Designing an antibody against a DUF6876 family protein

The most distinctive residue of this site is a tyrosine at the very end of the target chain, which offers both an aromatic ring and an exposed backbone. The target is a DUF6876 family protein from Bacteroidota, possibly a single domain of it, and the binder is an antibody Fv. Every structure and binding effect described here is predicted by computation, not measured.

Target sequence: METTLSPQEIRENLAQFHGTENFYKHPLCNVIWTDGAQYVIDSCNAHWLVSDVSIQCDALKDKSEFIKVQLSCENEKGTLEYTNGNGKLLHVHEYRYTDFPLDVIAFYYTNGTLLLPSEY

Starting binder: VH: EVQLVESGGGLVQPGGSLRLSCAASGFTYKVNTFHWVRQAPGKGLEWVASINIYVNKSYYADSVKGRFTISADTSKNTAYLQMNSLRAEDTAVYYCARRAADAYTANDYFAYWGQGTLVTVSS VL: DIQMTQSPSSLSASVGDRVTITCRASQSTTNNVAWYQQKPGKAPKLLIYSNNKLQSGVPSRFSGSRSGTDFTLTISSLQPEDFATYYCQQENPPYFTFGQGTKVEIK

The two are predicted to dock like this:
């Protein structure tokens, strides 16, 4: 028997993350992430996303002290945009196929830490 | 209910120092981020400084960089703005502000404001 | 950094008028904009966030929109309590840039 949260339920739970009690380490780069980011991994089966974002933000860290990351999903395709604090594009990655359950999700990256906007 | 209460404003001579406080209450969680926004008499709003404790990072407007220091005491849900080398143009009402969370669209707006505390730098 | 330029800097209008205030970003950006109302002697109050979302408790006569680098706050039928100064703010950590403000005076 399958039991999954709806996208709406996931969004409601995401809004409850106002900070973090734990930090989680990426195995390959100097990035940690918060409980909120971990919830995205668990609820959306999205370790691939948080891992990809962590690696790319680590590669971009010397170009901006603050990075906004947004995944937009439509028709099972995804566009992952990385911008600085002035909304200038730093990098784009296209997913030709994704089953990510939300139409949009965002992360902030600063000082080696990946977090949800609600946690900032 | 959610409240932000600033204190520490007053009259100070140019070159002097003041320390402002912002006490947060009524949140159901520990407050980890604080913002200071100021408004000179008859002028507009100017963001001054921010601190995020979880990422151990503080940010400053160019106009105050090197002179002001933001800090926080999480055990008291209180932020501080240490203002050194004050100038006449630092005269303003200083507001403490806090953003509302929007976990999935990356929208950053100030939903909570204190009443403000007046700092007057008089030569 | 991106600067936000509001126009007009002030205006006079009568109760019932439609009022439009524009905020223009100095360059192309993906950042959204929030709008605040401030009455004399009071702290600013959030009206609109994410360009066009109405904050809880704000009357529906307030609305917001975006076209390219132009962001607009509209009051569809001005009321006496709408006499205030209005500010836009680009929604971007770590630097939260405000427009210079628009003073709305009731004739």
């Amino acid at each position: 028997m399958e039991t999954t949260l709806s996208p709406q339920e996931i969004r409601e739970n995401l809004a409850q993350f106002h900070g973090t009690e734990n930090f989680y380490k990426h195995p390959l780069c100097n990035v940690i992430w918060t409980d909120g980011a971990q919830y995205v991994i668990d609820s959306c089966n999205a370790h691939w996303l948080v891992s990809d974002v962590s690696i790319q933000c680590d590669a971009l860290k010397d170009k901006s002290e603050f990075i906004k990351v947004q995944l937009s999903c439509e028709n099972e395709k995804g566009t992952l945009e990385y911008t600085n604090g002035n909304g200038k594009l730093l990098h784009v990655h296209e997913y030709r196929y994704t089953d990510f359950p939300l139409d949009v999700i965002a992360f902030y990256y600063t000082n080696g830490t990946l977090l949800l906007p609600s946690e900032y | 209910e959610v409240q932000l209460v600033e204190s520490g404003g007053g009259l100070v001579q140019p070159g002097g120092s003041l320390r402002l406080s912002c006490a947060a209450s009524g949140f159901t969680y520990k407050v980890n981020t604080f913002h200071w926004v100021r408004q000179a008499p008859g002028k507009g709003l100017e963001w001054v400084a921010s601190i995020n404790i979880y990422v151990n990072k503080s940010y400053y407007a160019d106009s105050v960089k090197g002179r002001f220091t933001i800090s926080a005491d999480t055990s008291k849900n209180t932020a501080y703005l240490q203002m050194n080398s004050l100038r006449a143009e630092d005269t303003a009402v200083y507001y403490c502000a806090r953003r509302a969370a929007d976990a999935y669209t990356a929208n950053d707006y100030f939903a909570y404001w204190g009443q403000g505390t007046l700092v007057t730098v008089s030569s | 950094d991106i600067q936000m330029t509001q126009s007009p800097s002030s205006l006079s209008a009568s109760v019932g008028d439609r009022v439009t205030i524009t905020c223009r970003a100095s360059q192309s950006t993906t950042n959204n904009v929030a709008w605040y109302q401030q009455k004399p002697g009071k702290a600013p109050k959030l009206l609109i966030y994410s360009n066009n979302k109405l904050q809880s408790g704000v009357p529906s006569r307030f609305s917001g929109s975006r076209s390219g680098t132009d962001f607009t706050l509209t009051i569809s039928s001005l009321q006496p309590e709408d006499f205030a100064t209005y500010y836009c703010q680009q929604e971007n950590p770590p630097y939260f840039t405000f427009g210079q403000g628009t003073k709305v005076e009731i004739k």

Binder residues are marked HC (heavy chain) or LC (light chain) and numbered sequentially along each chain; unmarked residues belong to the target. At the start, HC surrounds the terminal tyrosine, Y120, and reaches toward R11 and L14, while LC meets F66, K68 and the G85–G87 loop. Each design mutates the template, the best design so far, and is compared with it.

1. HC A111D changes a CDR-H3 alanine that has no lasting contact with the target. The design scores above the start and becomes the template. The aspartate makes no contact either. Elsewhere, HC Y59 gains contacts with E65 and F66, while LC N31 loses hydrogen bonds. The effect is presumably indirect, perhaps through loop shape.

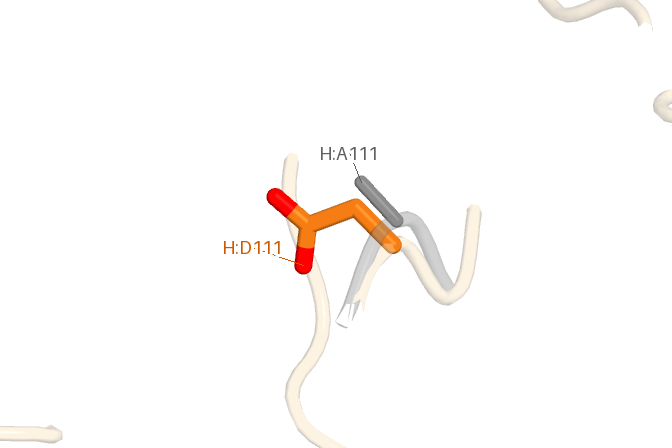
HC A111D, with no target residue near enough to draw; close-ups show old side chains in gray, new ones in orange and target residues in blue. Each close-up shows one of several predicted models, with close polar atoms joined by dashes; the discussion ignores those that don't recur across predictions.

2. In HC T105L + LC T29Q + LC P94V, the HC threonine grazes V104, the LC threonine hydrogen-bonds to the G87 backbone, and the proline lies against F66 and G85. Predicted affinity is about unchanged, so the template stays. Leucine settles on V104, glutamine loses the hydrogen bond, and valine keeps the proline's partners. Small gains and losses may cancel.

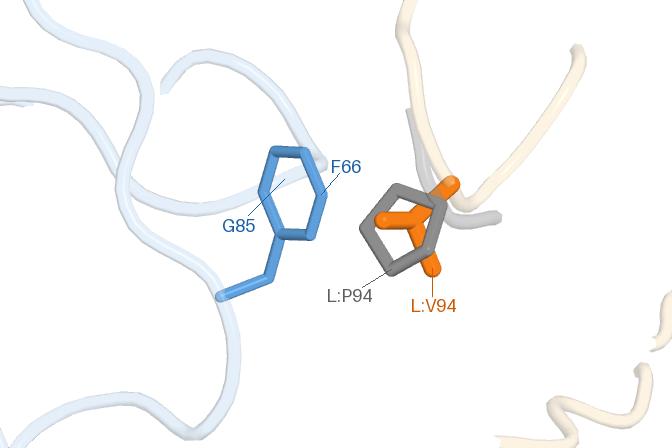
LC P94V beside target F66 and G85.

3. HC Y104F + HC T105H + LC Y95D replaces a tyrosine resting on R11 and V104, the threonine near V104, and a tyrosine against G85. The design is predicted to weaken binding. Phenylalanine meets R11, L14 and I105, histidine meets V104, and aspartate only brushes N86. Trading the LC ring for a negative charge near E65 is a plausible cost, though it is not tested alone.

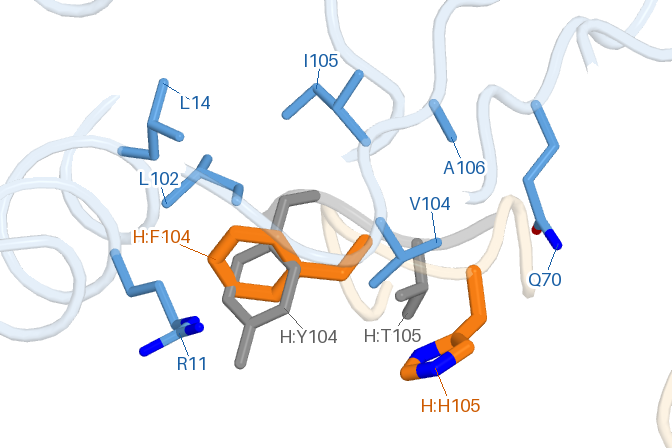
HC Y104F and HC T105H near target R11, L14, V104 and I105.

4. Next comes HC Y59R + HC T105G + LC P93R. The tyrosine hydrogen-bonds to T110 and the E65 backbone and touches F66, the threonine is marginal, and the proline sits against F66 and Y108. This design scores far below the template. No reliable bound structure emerges, so any reason is a guess: long, charged arginines probably fit this aromatic patch poorly.

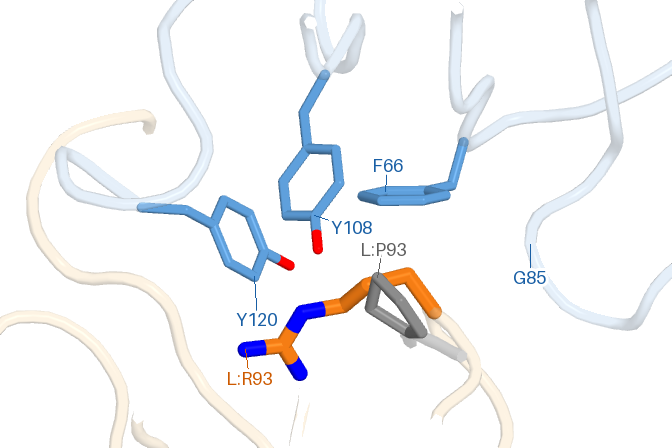
LC P93R with target F66, G85, Y108 and Y120.

5. HC Y104V + HC A106L + LC P93V alters the tyrosine on R11 and V104, an alanine against K68 and Y108, and the proline on F66 and Y108. The design scores level with the template. The HC valine keeps only R11, and leucine shifts to Q70 and V104. The LC valine adds Y120 and hydrogen-bonds to G85 through its backbone, which, unlike proline's, has an NH to donate. That gain may offset the lost HC ring.

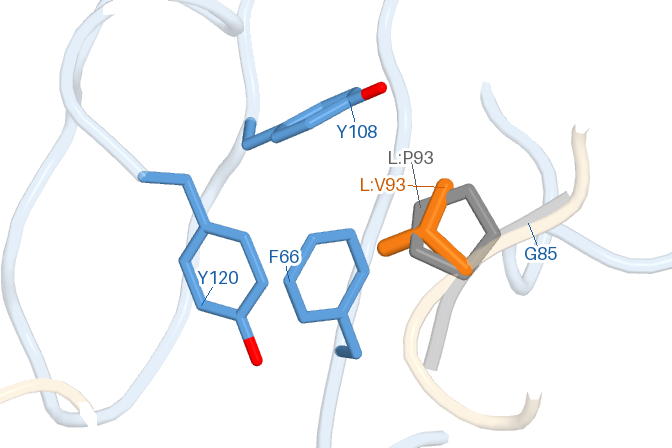
LC P93V amid target F66, G85, Y108 and Y120.

6. HC Y104F + HC A106L + LC P93L starts from the same residues, with their contacts to R11, V104, K68, Y108 and F66. Predicted affinity is higher, and this becomes the template. Phenylalanine covers R11, L14 and V104, and the HC leucine touches Q70. The LC leucine fits among F66, K68, G85 and Y108 and makes the backbone bond to G85. Design 5 also has HC A106L, so the advantage over it likely comes from the ring, the larger LC side chain, or both.

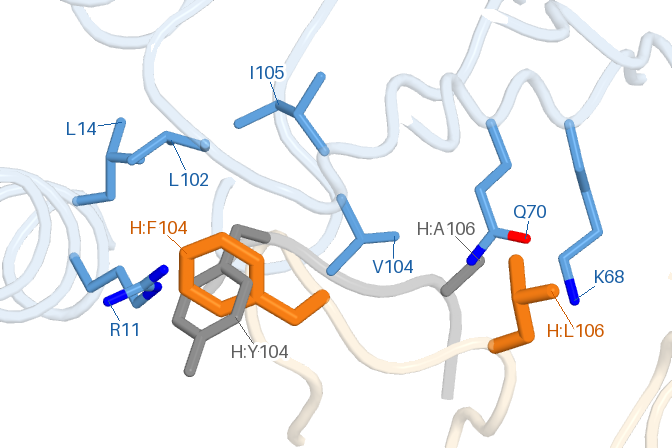
HC Y104F and HC A106L with target R11, L14, K68, Q70 and V104.

7. HC T33S + HC D102S + LC E91D shortens a threonine bonded to the Y120 backbone, an aspartate skimming P117 and S118, and a glutamate salt-bridged to K68. Together they are expected neither to help nor to hurt. HC S33 loses its bond, but HC N32 picks one up with Y120, and HC S102 stays peripheral. LC D91 preserves the salt bridge, suggesting that charge matters more than length there.

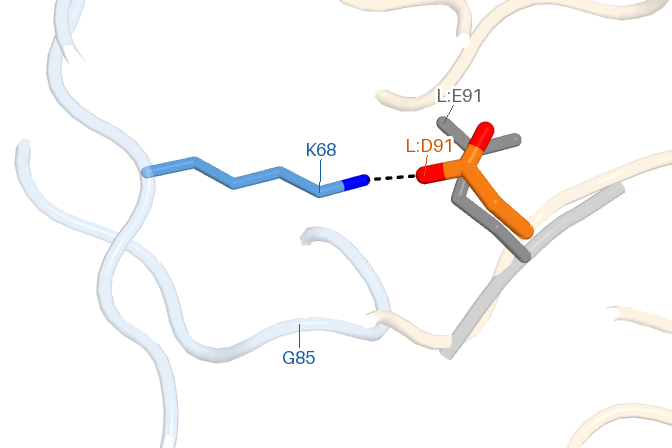
LC E91D near target K68 and G85.

8. In HC Y59G + HC T105I + LC N31D, the tyrosine now only grazes E65, T110 and Y120, and the threonine has no stable partner. The asparagine hydrogen-bonds to K68 and the backbone of G85 and N86. The design scores below the template. Glycine touches nothing, isoleucine very little, and aspartate forms a salt bridge with K68 but drops the backbone bonds. Those lost bonds or the missing ring could be responsible.

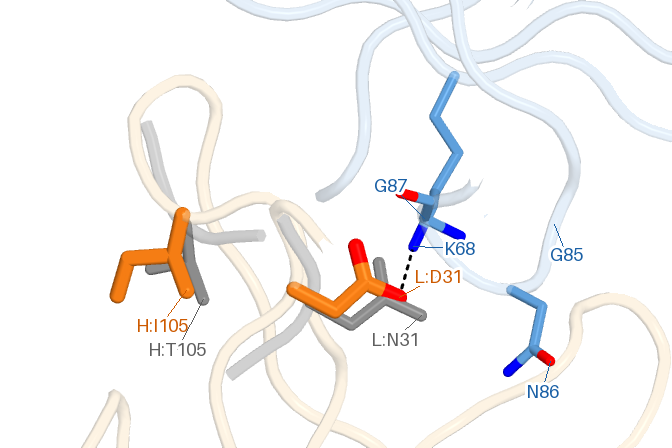
LC N31D and HC T105I, with target K68, G85, N86 and G87.

9. HC R99K + HC D108S + LC L93I changes an arginine bonded to the P117 and Y120 backbone, an aspartate bonded to Y108, and the leucine among F66, K68, G85 and Y108. The combination is expected to hurt. Lysine keeps the bond to P117 but not to Y120, serine loses Y108, and isoleucine trades packing against G85 for Y120. Thinner hydrogen bonding may contribute, but any of these mutations could be the cause.

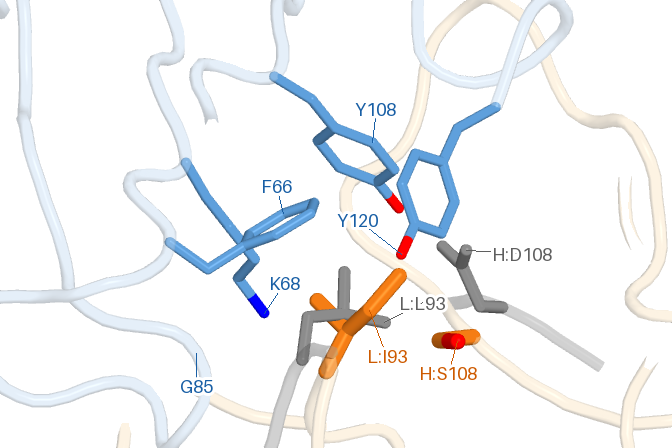
LC L93I and HC D108S around target F66, K68, G85, Y108 and Y120.

10. HC F104L + LC N31D + LC Y95L replaces the ring on R11, L14 and V104, the asparagine bonded to K68, G85 and N86, and a tyrosine now bonded to E65. Predicted affinity is lower. The HC leucine retains only R11, aspartate again holds only K68, and the LC leucine loses touch with the target. Each gives something up, so the cost may be shared.

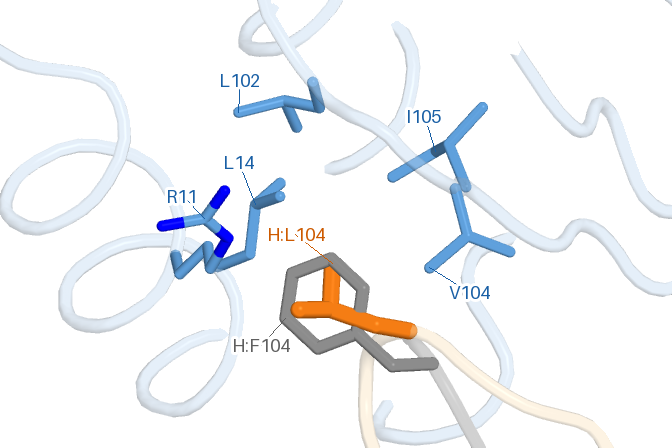
HC F104L facing target R11, L14 and V104.

11. HC A103V + LC N31S + LC E91D involves an alanine whose backbone pairs with A106, the same asparagine, and the glutamate paired with K68. Predicted binding hardly moves. Valine reaches P117, serine bonds only to K68, and aspartate keeps the salt bridge. The asparagine's backbone bonds therefore seem dispensable here, unless the valine compensates for them.

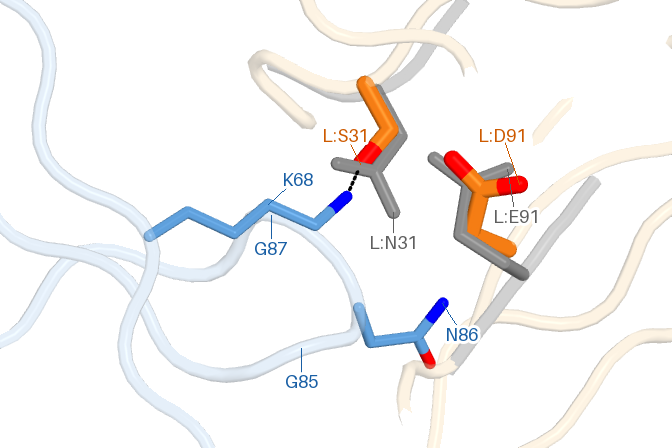
LC N31S and LC E91D beside target K68 and the G85–G87 loop.

12. HC Y54L + HC D102S + HC L106A replaces a tyrosine lying over G19 and T20, the aspartate near P117 and S118, and the leucine on Q70. The design scores about the same as the template. The new leucine adds F23 and E119, serine remains marginal, and alanine returns to K68 and Y108. Apparently HC 54 needs no ring, and HC 106 accepts either size.

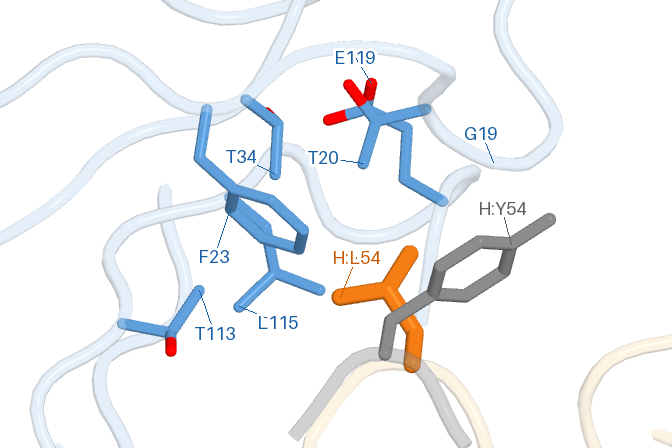
HC Y54L near target G19, T20, F23 and E119.

13. LC L93I alone rearranges the side chain that sits among F66, K68, G85 and Y108. It is predicted to weaken binding. Isoleucine keeps the backbone bond to G85 and gains Y120, but no longer presses against K68 or G85, and LC I2 and LC E91 lose their bonds to N86. Branching next to the backbone probably suits this pocket less well than leucine's shape, which may also help explain design 9.

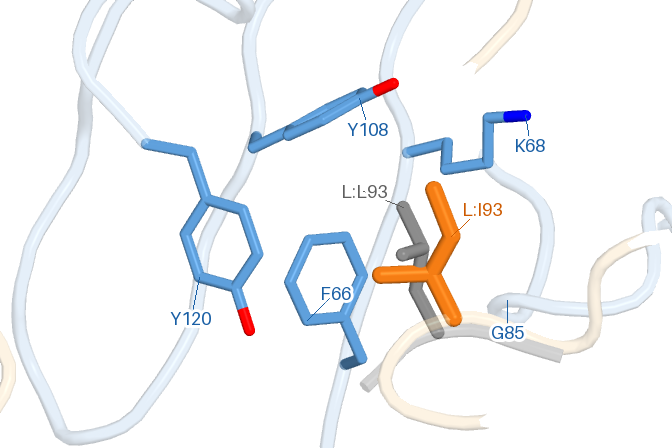
LC L93I among target F66, K68, G85, Y108 and Y120.

14. HC D108V + LC E91K + LC N92T removes the aspartate bonded to Y108, the glutamate paired with K68, and an asparagine bonded to the N86 backbone. Predicted affinity is much lower. The complex is too uncertain to read contacts from. A lysine facing K68 would be repelled and valine cannot hydrogen-bond through its side chain, so both are likely liabilities.

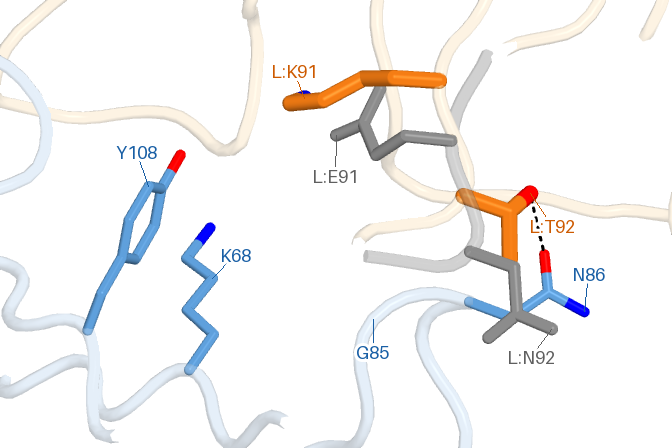
LC N92T and LC E91K near target K68, G85, N86 and Y108.

15. HC T33S + HC Y54I + HC A103V changes the threonine bonded to Y120, the tyrosine over G19 and T20, and the alanine paired with A106. The design is predicted to strengthen binding and becomes the template. Serine only skims Y120, and isoleucine keeps G19 and T20. Valine retains the backbone pairing while nestling against L14, L116 and P117. Filling this nonpolar patch may help, but HC A103V and HC T33S each appear in a neutral design, so credit goes to the combination.

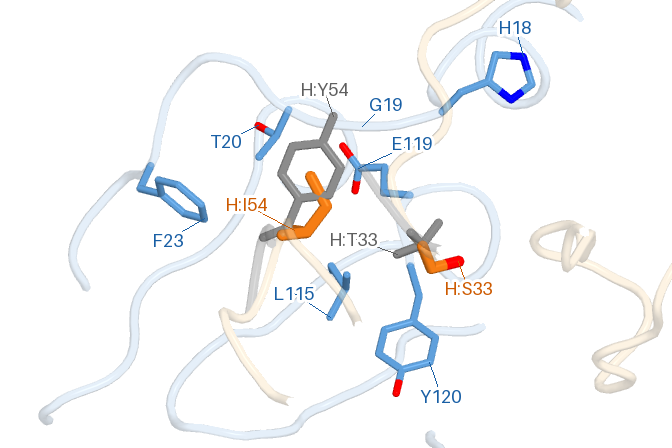
HC Y54I and HC T33S with target H18, G19, T20 and Y120.

16. LC T29A removes a hydroxyl that now bonds to the N86 backbone. Predicted affinity is essentially the same, and the template stays. Alanine leans on K88 instead, while LC I2 loses contacts with N86 and K88. This edge of the interface appears tolerant.

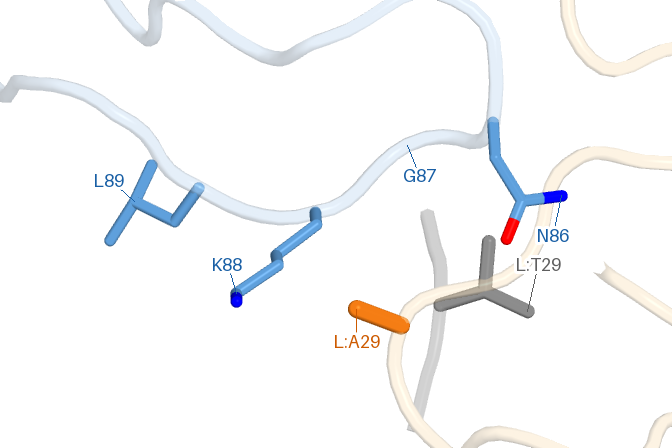
LC T29A beside target N86, G87 and K88.

17. HC N32S + HC S33M + LC T30I replaces an asparagine bonded to the H18 backbone, the serine near Y120, and a threonine bonded to G87 through both side chain and backbone. The design scores below the template. The new serine loses the H18 bond, methionine rests on Y120, and isoleucine touches T83 and G87 but keeps only the backbone bond. The added packing seemingly fails to repay the lost hydrogen bonds.

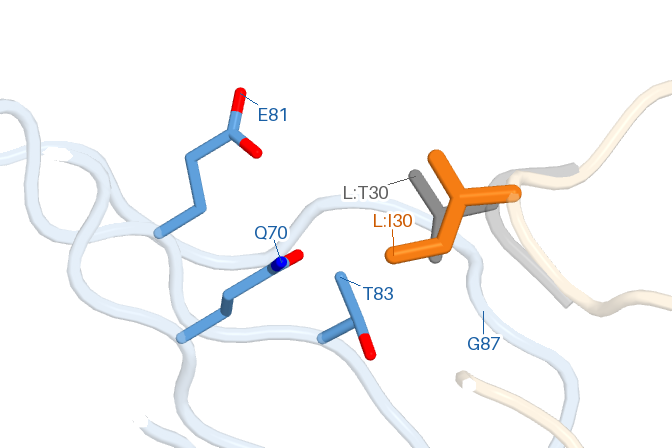
LC T30I near target Q70, E81, T83 and G87.

The best overall is design 15, which scores far above the start. It carries HC T33S + HC Y54I + HC A103V + HC Y104F + HC A106L + HC A111D + LC P93L.

Final binder: VH: EVQLVESGGGLVQPGGSLRLSCAASGFTYKVNSFHWVRQAPGKGLEWVASINIIVNKSYYADSVKGRFTISADTSKNTAYLQMNSLRAEDTAVYYCARRAADVFTLNDYFDYWGQGTLVTVSS VL: DIQMTQSPSSLSASVGDRVTITCRASQSTTNNVAWYQQKPGKAPKLLIYSNNKLQSGVPSRFSGSRSGTDFTLTISSLQPEDFATYYCQQENLPYFTFGQGTKVEIK

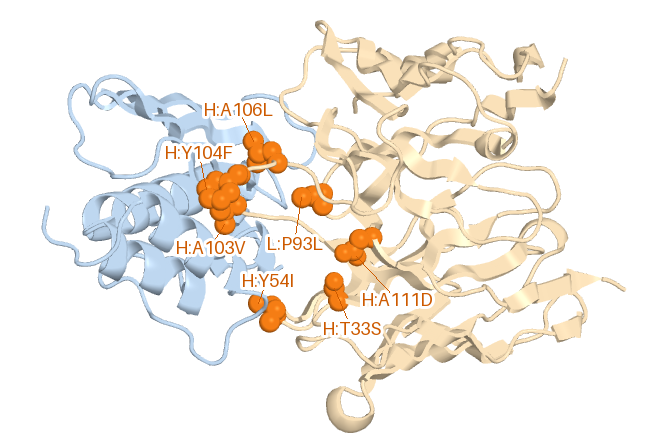
The final complex, with the target in pale blue, the binder in pale orange and the changed side chains as orange spheres.

What does this target want? The predictions favor nonpolar side chains of the right shape in two places. One is the pocket of F66, K68, G85 and Y108, where LC 93 prefers leucine to isoleucine. The other runs from R11 and L14 to P117, covered by phenylalanine at HC 104 and valine at HC 103.

Around these, the predictions favor keeping polar partners: arginine at HC 99 for the P117 and Y120 backbone, aspartate at HC 108 for Y108, an acid at LC 91 for K68, and hydrogen-bonding residues at HC 32, LC 30 and LC 92. Aspartate at HC 111 is favored without touching the target, while HC 102, HC 106 and LC 29 look more forgiving.

The changes to avoid are LC L93I and, less certainly because they are tested only in combinations, positive charge at LC 91 or LC 93, aspartate at LC 31, and loss of the tyrosines at HC 59 and LC 95.